The target is a 4Fe-4S ferredoxin-type domain-containing protein from Marinilabiliales, and the binder is a nanobody. The starting design has no well-defined seat on the target: the prediction cannot settle on where it belongs. Every structure and every effect on binding below comes from a structure prediction model's assessment, not from measurement.

Target sequence: MKKQKELKLNPFQLNVLLNEEEKQDFQFLLENGVYCNNCKAVCPKGVVDYTASLDDLNDIRIEGHCAACGHKVVRIMELGEDRSFFEKVMEFRQSIQN

Starting nanobody: QVQLQESGGGLVQPGGSLRLSCAASGLIVSRFSFGWFRQAPGKEREFVAMINRGDDSTDYADSVKGRFTISRDNGKNTVYLQMDSLKPEDTAVYYCAAGLKRLIIEVSESDFVSWGQGTQVTVSS

Backbone model:
Amino acid sequence: MKKQKELKLNPFQLNVLLNEEEKQDFQFLLENGVYCNNCKAVCPKGVVDYTASLDDLNDIRIEGHCAACGHKVVRIMELGEDRSFFEKVMEFRQSIQN
Amino acid sequence: QVQLQESGGGLVQPGGSLRLSCAASGLIVSRFSFGWFRQAPGKEREFVAMINRGDDSTDYADSVKGRFTISRDNGKNTVYLQMDSLKPEDTAVYYCAAGLKRLIIEVSESDFVSWGQGTQVTVSS
Repeated sequence: MKKQKELKLNPFQLNVLLNEEEKQDFQFLLENGVYCNNCKAVCPKGVVDYTASLDDLNDIRIEGHCAACGHKVVRIMELGEDRSFFEKVMEFRQSIQN
Repeated sequence: QVQLQESGGGLVQPGGSLRLSCAASGLIVSRFSFGWFRQAPGKEREFVAMINRGDDSTDYADSVKGRFTISRDNGKNTVYLQMDSLKPEDTAVYYCAAGLKRLIIEVSESDFVSWGQGTQVTVSS
């Protein structure tokens, strides 16, 4: 396991990094897979003001707010061990080092 | 909007068979990993079987290996658990669950983002 620098992703970078299936998975997760501890349910009105980042394991961390109550919510999309995603991430990380 | 509905549970004698179904709406079964879990009275919910998205590789709890088979039918958008040679210790509420992770090595409930309501299986003479 090799730890990497955490990187915030703007919407363009996220769009380039994820393939079409991964984009569909990302959208599904936003709509159906982010639990709000305050509402004690998957965010009833969805997630707003979210940001995405690559964490030190190359997973996508999604941070945002429950649209119903405003409570901060976090969800990890665990792509870091996927070989094809890892290769794209490492090319991406190298492209921004200079 | 996503719904997983289990069915096929019931009362069966030891040595009998049942097939559980998990019908999905709001998601496409072929694009998700699926697991079956069970919870007996007074016990913690435990892993039973799973099928990975993509390659359909499977894994089973040691207590059910050789007796249970997980499968999916993409045309019916349904996941199945075939349970053969049932024993009284298989008595539990069985839950299906869907997840996005492409390869699950150490199965955990946190690997799954959507859950069904459960179906009761009772094995008793």

Numbering runs sequentially along each chain. Residues are the nanobody's unless marked as the target's, and each mutant is built from the running best and compared with it.

## Mutant 1: position 114

Problem: Ser114, in the CDR3 loop, has no assignable partner while the pose is unsettled. What does Ser114 to Val do?

Solution: The mutant is predicted to bind more tightly and becomes the running best. Val114 rests against target Phe28, whose ring probably suits a small hydrophobic neighbour better than a hydroxyl.

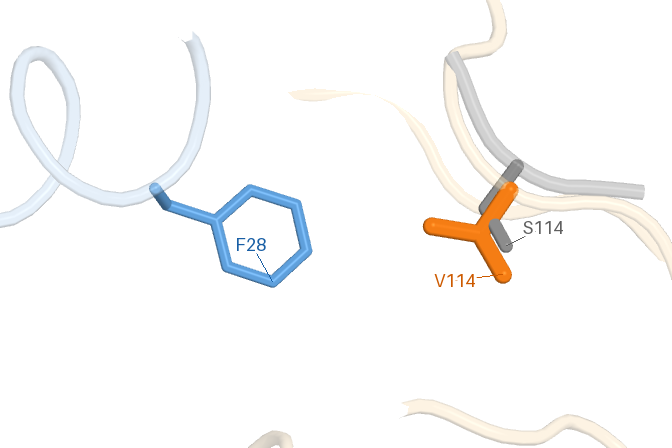
Ser114 to Val beside target Phe28, with the old side chain gray, the new one orange and target residues blue. Only one of the repeated predictions is pictured each time, with dashes for its possible hydrogen bonds; the discussion ignores those that don't recur across predictions.

## Mutant 2: position 100

Problem: Leu100 in CDR3 lies against Asp25, Phe28 and Leu29 on a target helix. How does Leu100 to Gly fare?

Solution: It scores far below the running best, with no reliable pose. Glycine has no side chain, so it presumably leaves this largely hydrophobic patch uncovered.

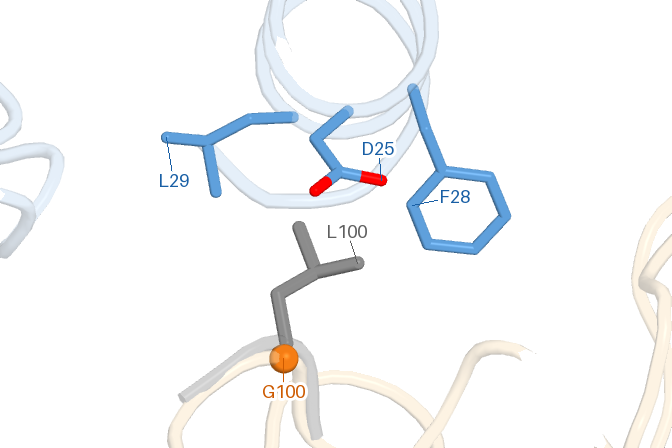
Leu100 to Gly, overlaid on the earlier pose, with target Asp25, Phe28 and Leu29.

## Mutant 3: position 100

Problem: Leu100 touches acidic target Asp25 as well as Phe28 and Leu29. What follows from Leu100 to Lys?

Solution: A much weaker binder is expected, and its placement is uncertain. Burying a charge beside the two hydrophobic residues may cost more than pairing with the aspartate could repay.

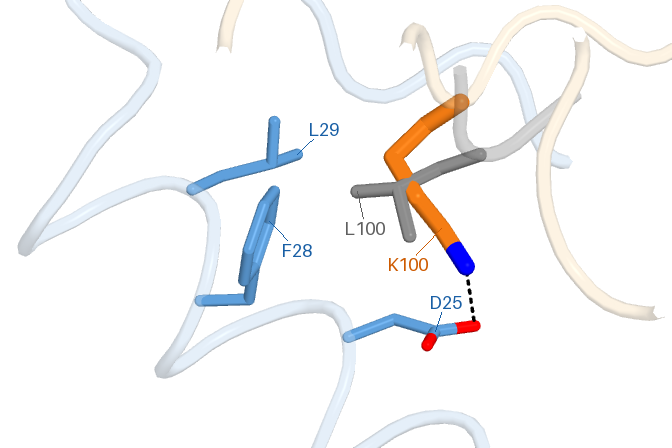
Leu100 to Lys near target Asp25, Phe28 and Leu29.

## Mutant 4: position 31

Problem: Arg31 in CDR1 forms a salt bridge with target Asp25, and both lies against and hydrogen-bonds to target Gln24. What about Arg31 to Tyr?

Solution: Predicted binding is far weaker, and the pose becomes unreliable. Tyrosine cannot keep the salt bridge, though its rigid ring may also fit poorly here.

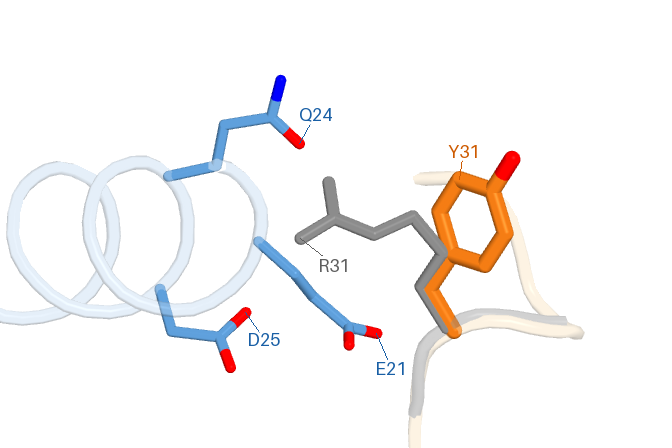
Arg31 to Tyr, overlaid on the earlier pose, with target Glu21, Gln24 and Asp25.

## Mutant 5: position 31

Problem: Arg31 still holds target Gln24 and Asp25. How does Arg31 to His compare?

Solution: The two score about level, and the running best keeps arginine. His31 makes no lasting contact with the target, so the contacts do not explain this tolerance, and losing the salt bridge cannot alone account for tyrosine's result.

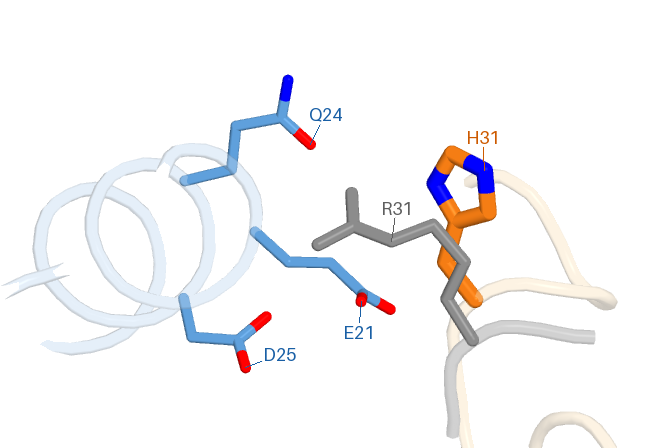
Arg31 to His near target Glu21, Gln24 and Asp25.

## Mutant 6: positions 102, 103 and 113

Problem: In CDR3, Arg102 pairs with target Glu21 and Asp82, Leu103 has no stable partner, and Val113 only grazes target Phe28, Leu29, Asn32, Gly33 and Arg75. What do Arg102 to Lys, Leu103 to Arg and Val113 to Ile do together?

Solution: The mutant scores above the running best, and all three are carried forward. Lys102 keeps both salt bridges, Arg103 finds no steady partner, and Ile113 settles against target Phe28, Leu29 and Asn32. Fuller packing is a plausible cause, but the mutations' effects cannot be separated.

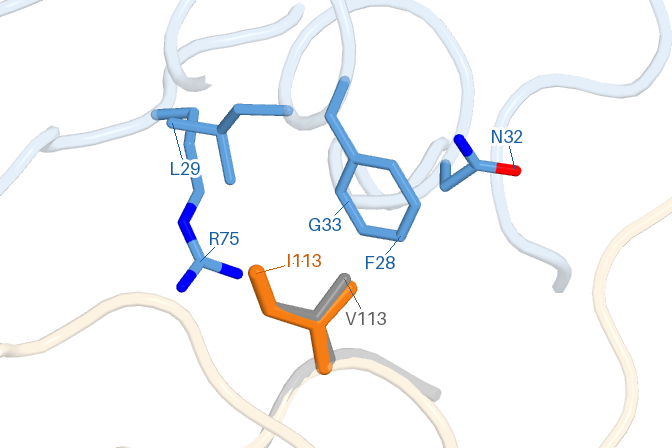
Val113 to Ile among target Phe28, Leu29, Asn32, Gly33 and Arg75.

## Mutant 7: position 31

Problem: Arg31 hydrogen-bonds to target Gln24 and pairs with target Asp25. What happens with Arg31 to Ser?

Solution: This mutant is predicted to bind far more weakly. Ser31 has no consistent target contact, but neither did histidine, so the contacts leave their difference unexplained.

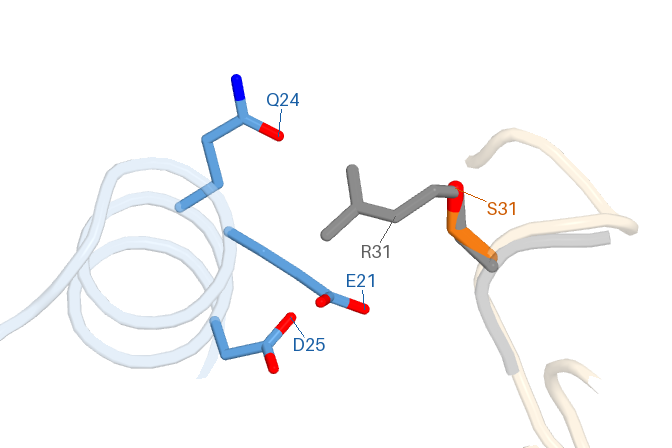
Arg31 to Ser near target Glu21, Gln24 and Asp25.

## Mutant 8: position 100

Problem: Leu100 now rests on target Asp25 and Phe28. What does Leu100 to Tyr bring?

Solution: It is expected to be a stronger binder and becomes the running best. Tyr100 hydrogen-bonds to target Asp25 and lies against that residue, Leu29, Met77 and Leu79. A ring with a polar tip seems to suit this acid-edged hydrophobic patch.

The pose also shifts. Arg31 trades its hydrogen bond to target Gln24 for packing and a salt bridge with target Glu21. Arg53 in CDR2 gives up salt bridges to target Glu21 and Asp25 and hydrogen-bonds to the backbone of target Glu78.

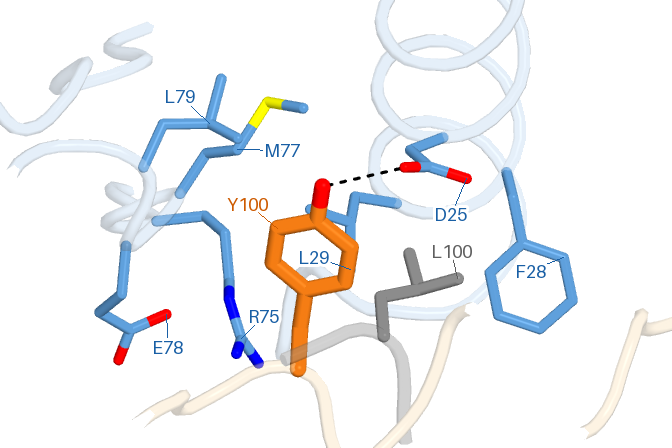
Leu100 to Tyr among target residues including Asp25, Leu29, Met77 and Leu79.

## Mutant 9: position 114

Problem: Val114 now only brushes target Phe28. How does Val114 to Ile fare?

Solution: The mutant falls far below the running best in score. Ile114 presses against target Phe28, but Ile113 loses its own contact with that ring. The larger side chain may crowd out its neighbour.

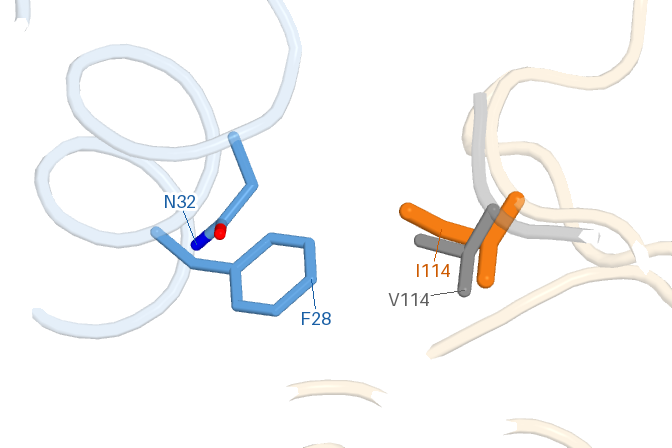
Val114 to Ile beside target Phe28 and Asn32.

## Mutant 10: positions 101 and 105

Problem: In CDR3, Lys101 lies against target Glu78, while Ile105 has no regular contact. What comes of Lys101 to Arg with Ile105 to Arg?

Solution: Much tighter binding is predicted, and both mutations join the running best. Arg101 only skims target Glu78, while Arg105 forms a salt bridge with it. The Lys102 backbone gains a hydrogen bond to that glutamate, and Arg103 now lies against target Leu57 and hydrogen-bonds to its backbone. The pair probably helps seat the loop on this acidic surface, though neither can take sole credit.

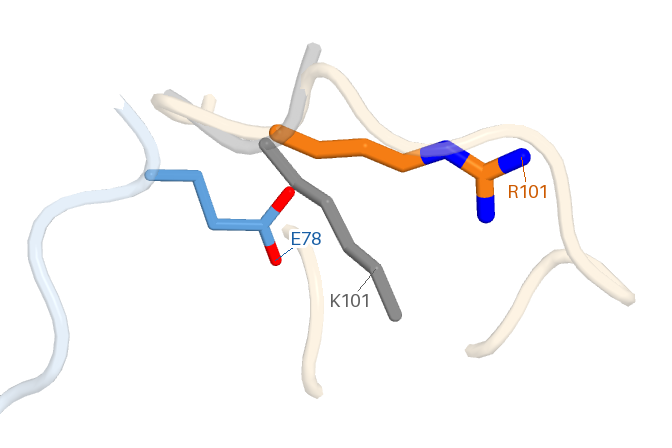
Lys101 to Arg beside target Glu78.

## Mutant 11: positions 101, 103 and 114

Problem: Arg101 skims target Glu78, and Val114 rests on target Phe28. Arg103 forms salt bridges with target Asp59 and Glu81 and hydrogen bonds with target Leu57 and Glu78. What do Arg101 to Lys, Arg103 to Tyr and Val114 to Tyr do?

Solution: The combination is expected to be a far weaker binder and has no dependable pose. Lost charge at 103 and crowding at 114 are both possible causes, but neither is isolated.

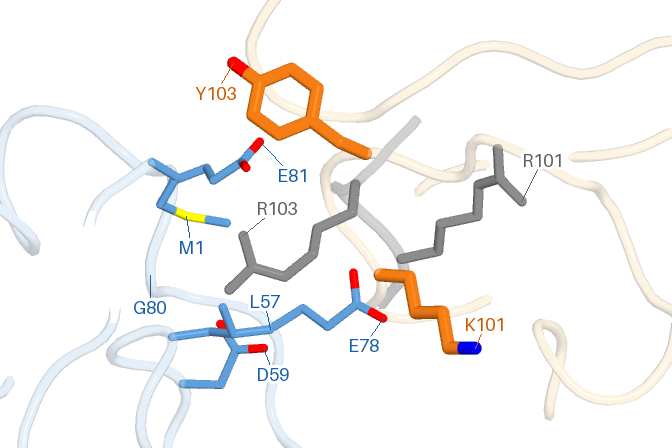
Arg103 to Tyr and Arg101 to Lys, overlaid on the earlier pose, near target Leu57, Asp59, Glu78 and Glu81.

## Mutant 12: position 100

Problem: Tyr100 hydrogen-bonds to target Asp25 and covers target Leu29, Met77 and Leu79. What about Tyr100 to Asn?

Solution: It scores far below the running best, and the model cannot place it with confidence. Asparagine can form hydrogen bonds but is probably too short and polar to cover the patch.

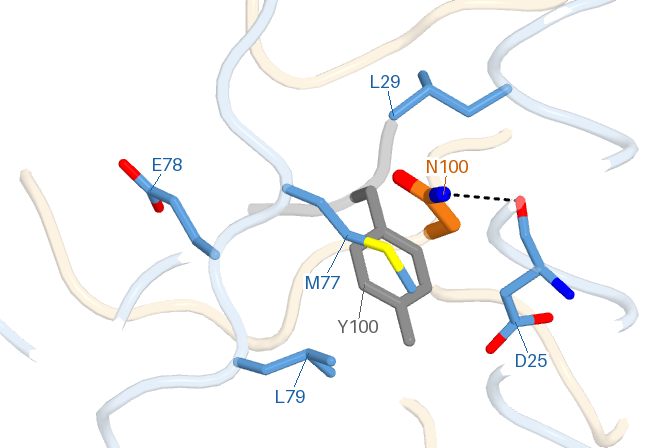
Tyr100 to Asn near target Asp25, Leu29, Met77 and Leu79.

## Mutant 13: positions 103 and 113

Problem: Arg103 engages target Leu57, Asp59, Glu78 and Glu81, while Ile113 lies on target Phe28 and Gly33. How do Arg103 to Tyr and Ile113 to Phe fare together?

Solution: The mutant is predicted to bind more weakly. Phe113 extends its packing to target Leu29, Asn32 and Arg75, but Tyr103 merely leans on target Glu81. Lys102 and Arg105 also lose salt bridges, to target Asp82 and Glu78 respectively. Added packing apparently fails to offset the lost polar contacts, though neither mutation can be blamed alone.

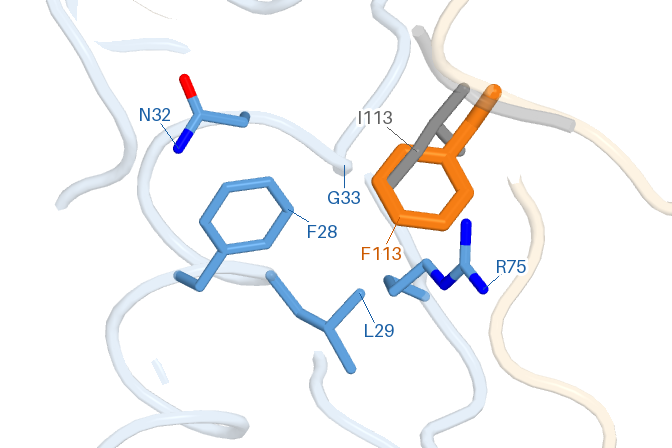
Ile113 to Phe among target Phe28, Leu29, Asn32, Gly33 and Arg75.

## Mutant 14: position 103

Problem: Arg103 pairs with target Asp59 and Glu81 and hydrogen-bonds to the target Leu57 backbone. What does Arg103 to Lys change?

Solution: A weaker binder is expected. Lys103 hardly reaches target Glu81, and Asp111 ends up near the like-charged target Glu78. Charge alone seems insufficient: arginine's broad guanidinium group can hold several partners at once.

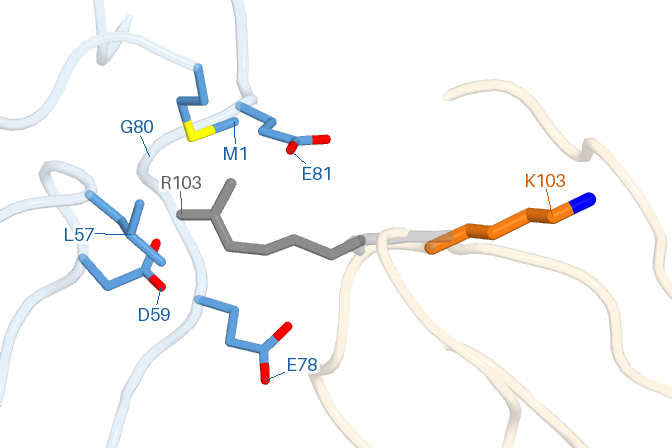
Arg103 to Lys near target Leu57, Asp59, Glu78 and Glu81.

## Mutant 15: position 32

Problem: Phe32 in CDR1 sits against target Phe28. What follows from Phe32 to Tyr?

Solution: The score drops far below the running best, and no clear pose remains. The added hydroxyl may lack room or a partner at this hydrophobic contact.

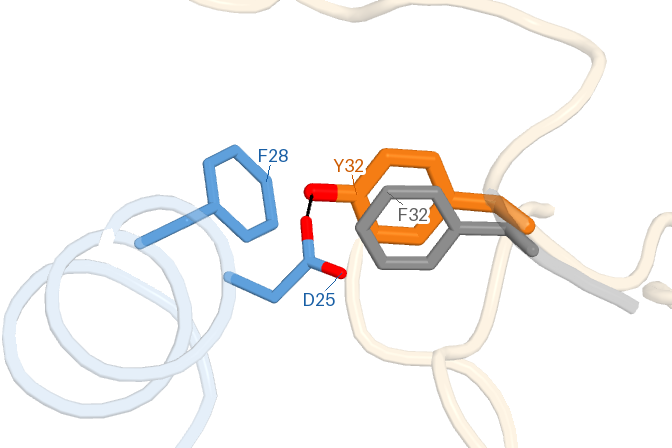
Phe32 to Tyr beside target Asp25 and Phe28.

## Mutant 16: position 100

Problem: Tyr100 spans target Asp25, Leu29, Met77 and Leu79. With the mutations at 101 and 105 in place, what does Tyr100 to Leu do?

Solution: Predicted binding is far weaker. Leu100 lies on target Asp25, Phe28 and Leu29, without the hydrogen bond or the reach to Met77 and Leu79. The pose shifts, returning Arg31 to target Gln24 and moving Arg53 from target Glu78 and Asp82 back to Glu21 and Asp25. This suggests tyrosine helps set the whole nanobody's position.

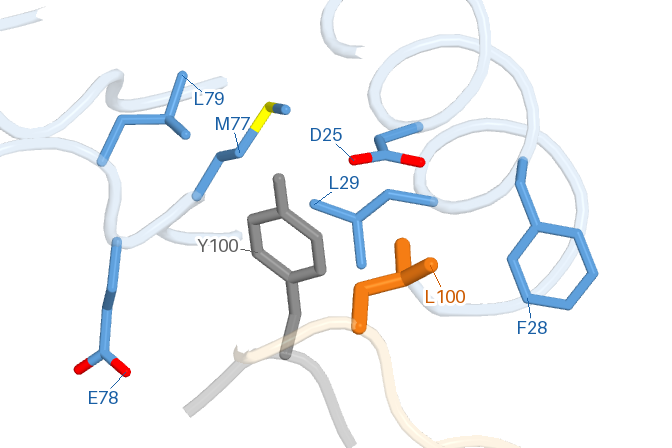
Tyr100 to Leu among target Asp25, Phe28, Leu29, Met77 and Leu79.

## Mutant 17: positions 31 and 32

Problem: Arg31 pairs with target Glu21 and Asp25, and Phe32 touches target Phe28. How do Arg31 to Met and Phe32 to Tyr compare?

Solution: The mutant is expected to be a much weaker binder, with no trustworthy pose. Tyr32 alone had a similar effect, so methionine's share is unknown.

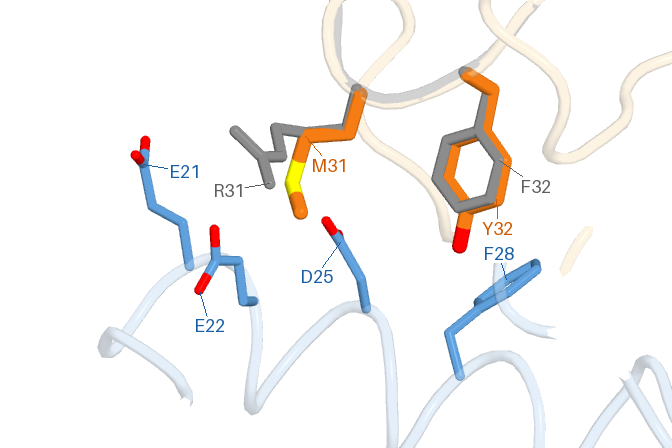
Arg31 to Met and Phe32 to Tyr, overlaid on the earlier pose, with target Glu21, Glu22, Asp25 and Phe28.

## The overall best

Mutant 10 is the overall best, with a confidently modelled interface and far tighter predicted binding than the start. It carries Leu100 to Tyr, Lys101 to Arg, Arg102 to Lys, Leu103 to Arg, Ile105 to Arg, Val113 to Ile and Ser114 to Val.

Final nanobody: QVQLQESGGGLVQPGGSLRLSCAASGLIVSRFSFGWFRQAPGKEREFVAMINRGDDSTDYADSVKGRFTISRDNGKNTVYLQMDSLKPEDTAVYYCAAGYRKRIREVSESDFIVWGQGTQVTVSS

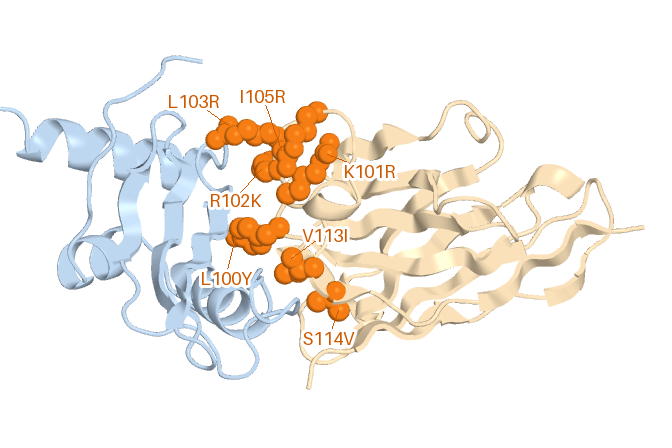
The final complex, with the target pale blue, the nanobody pale orange and the mutated side chains as orange spheres.

## What this target wants

The predictions favor hydrophobic side chains around target Phe28, supplied by Val2, Leu27, Phe32, Ile113 and Val114. Beside them, they favor tyrosine at 100, which links target Asp25 to the patch of Leu29, Met77 and Leu79.

They also favor positive side chains facing the target's acids: Arg31 at Glu21 and Asp25, Arg53 and Lys102 at Asp82, Arg105 at Glu78, and Arg103 at Asp59 and Glu81. At 103, arginine is preferred over lysine.

They disfavor small or charged residues at 100, tyrosine at 32 and extra bulk at 114. At 31 they disfavor serine and tyrosine, although histidine scored level with arginine in an early design.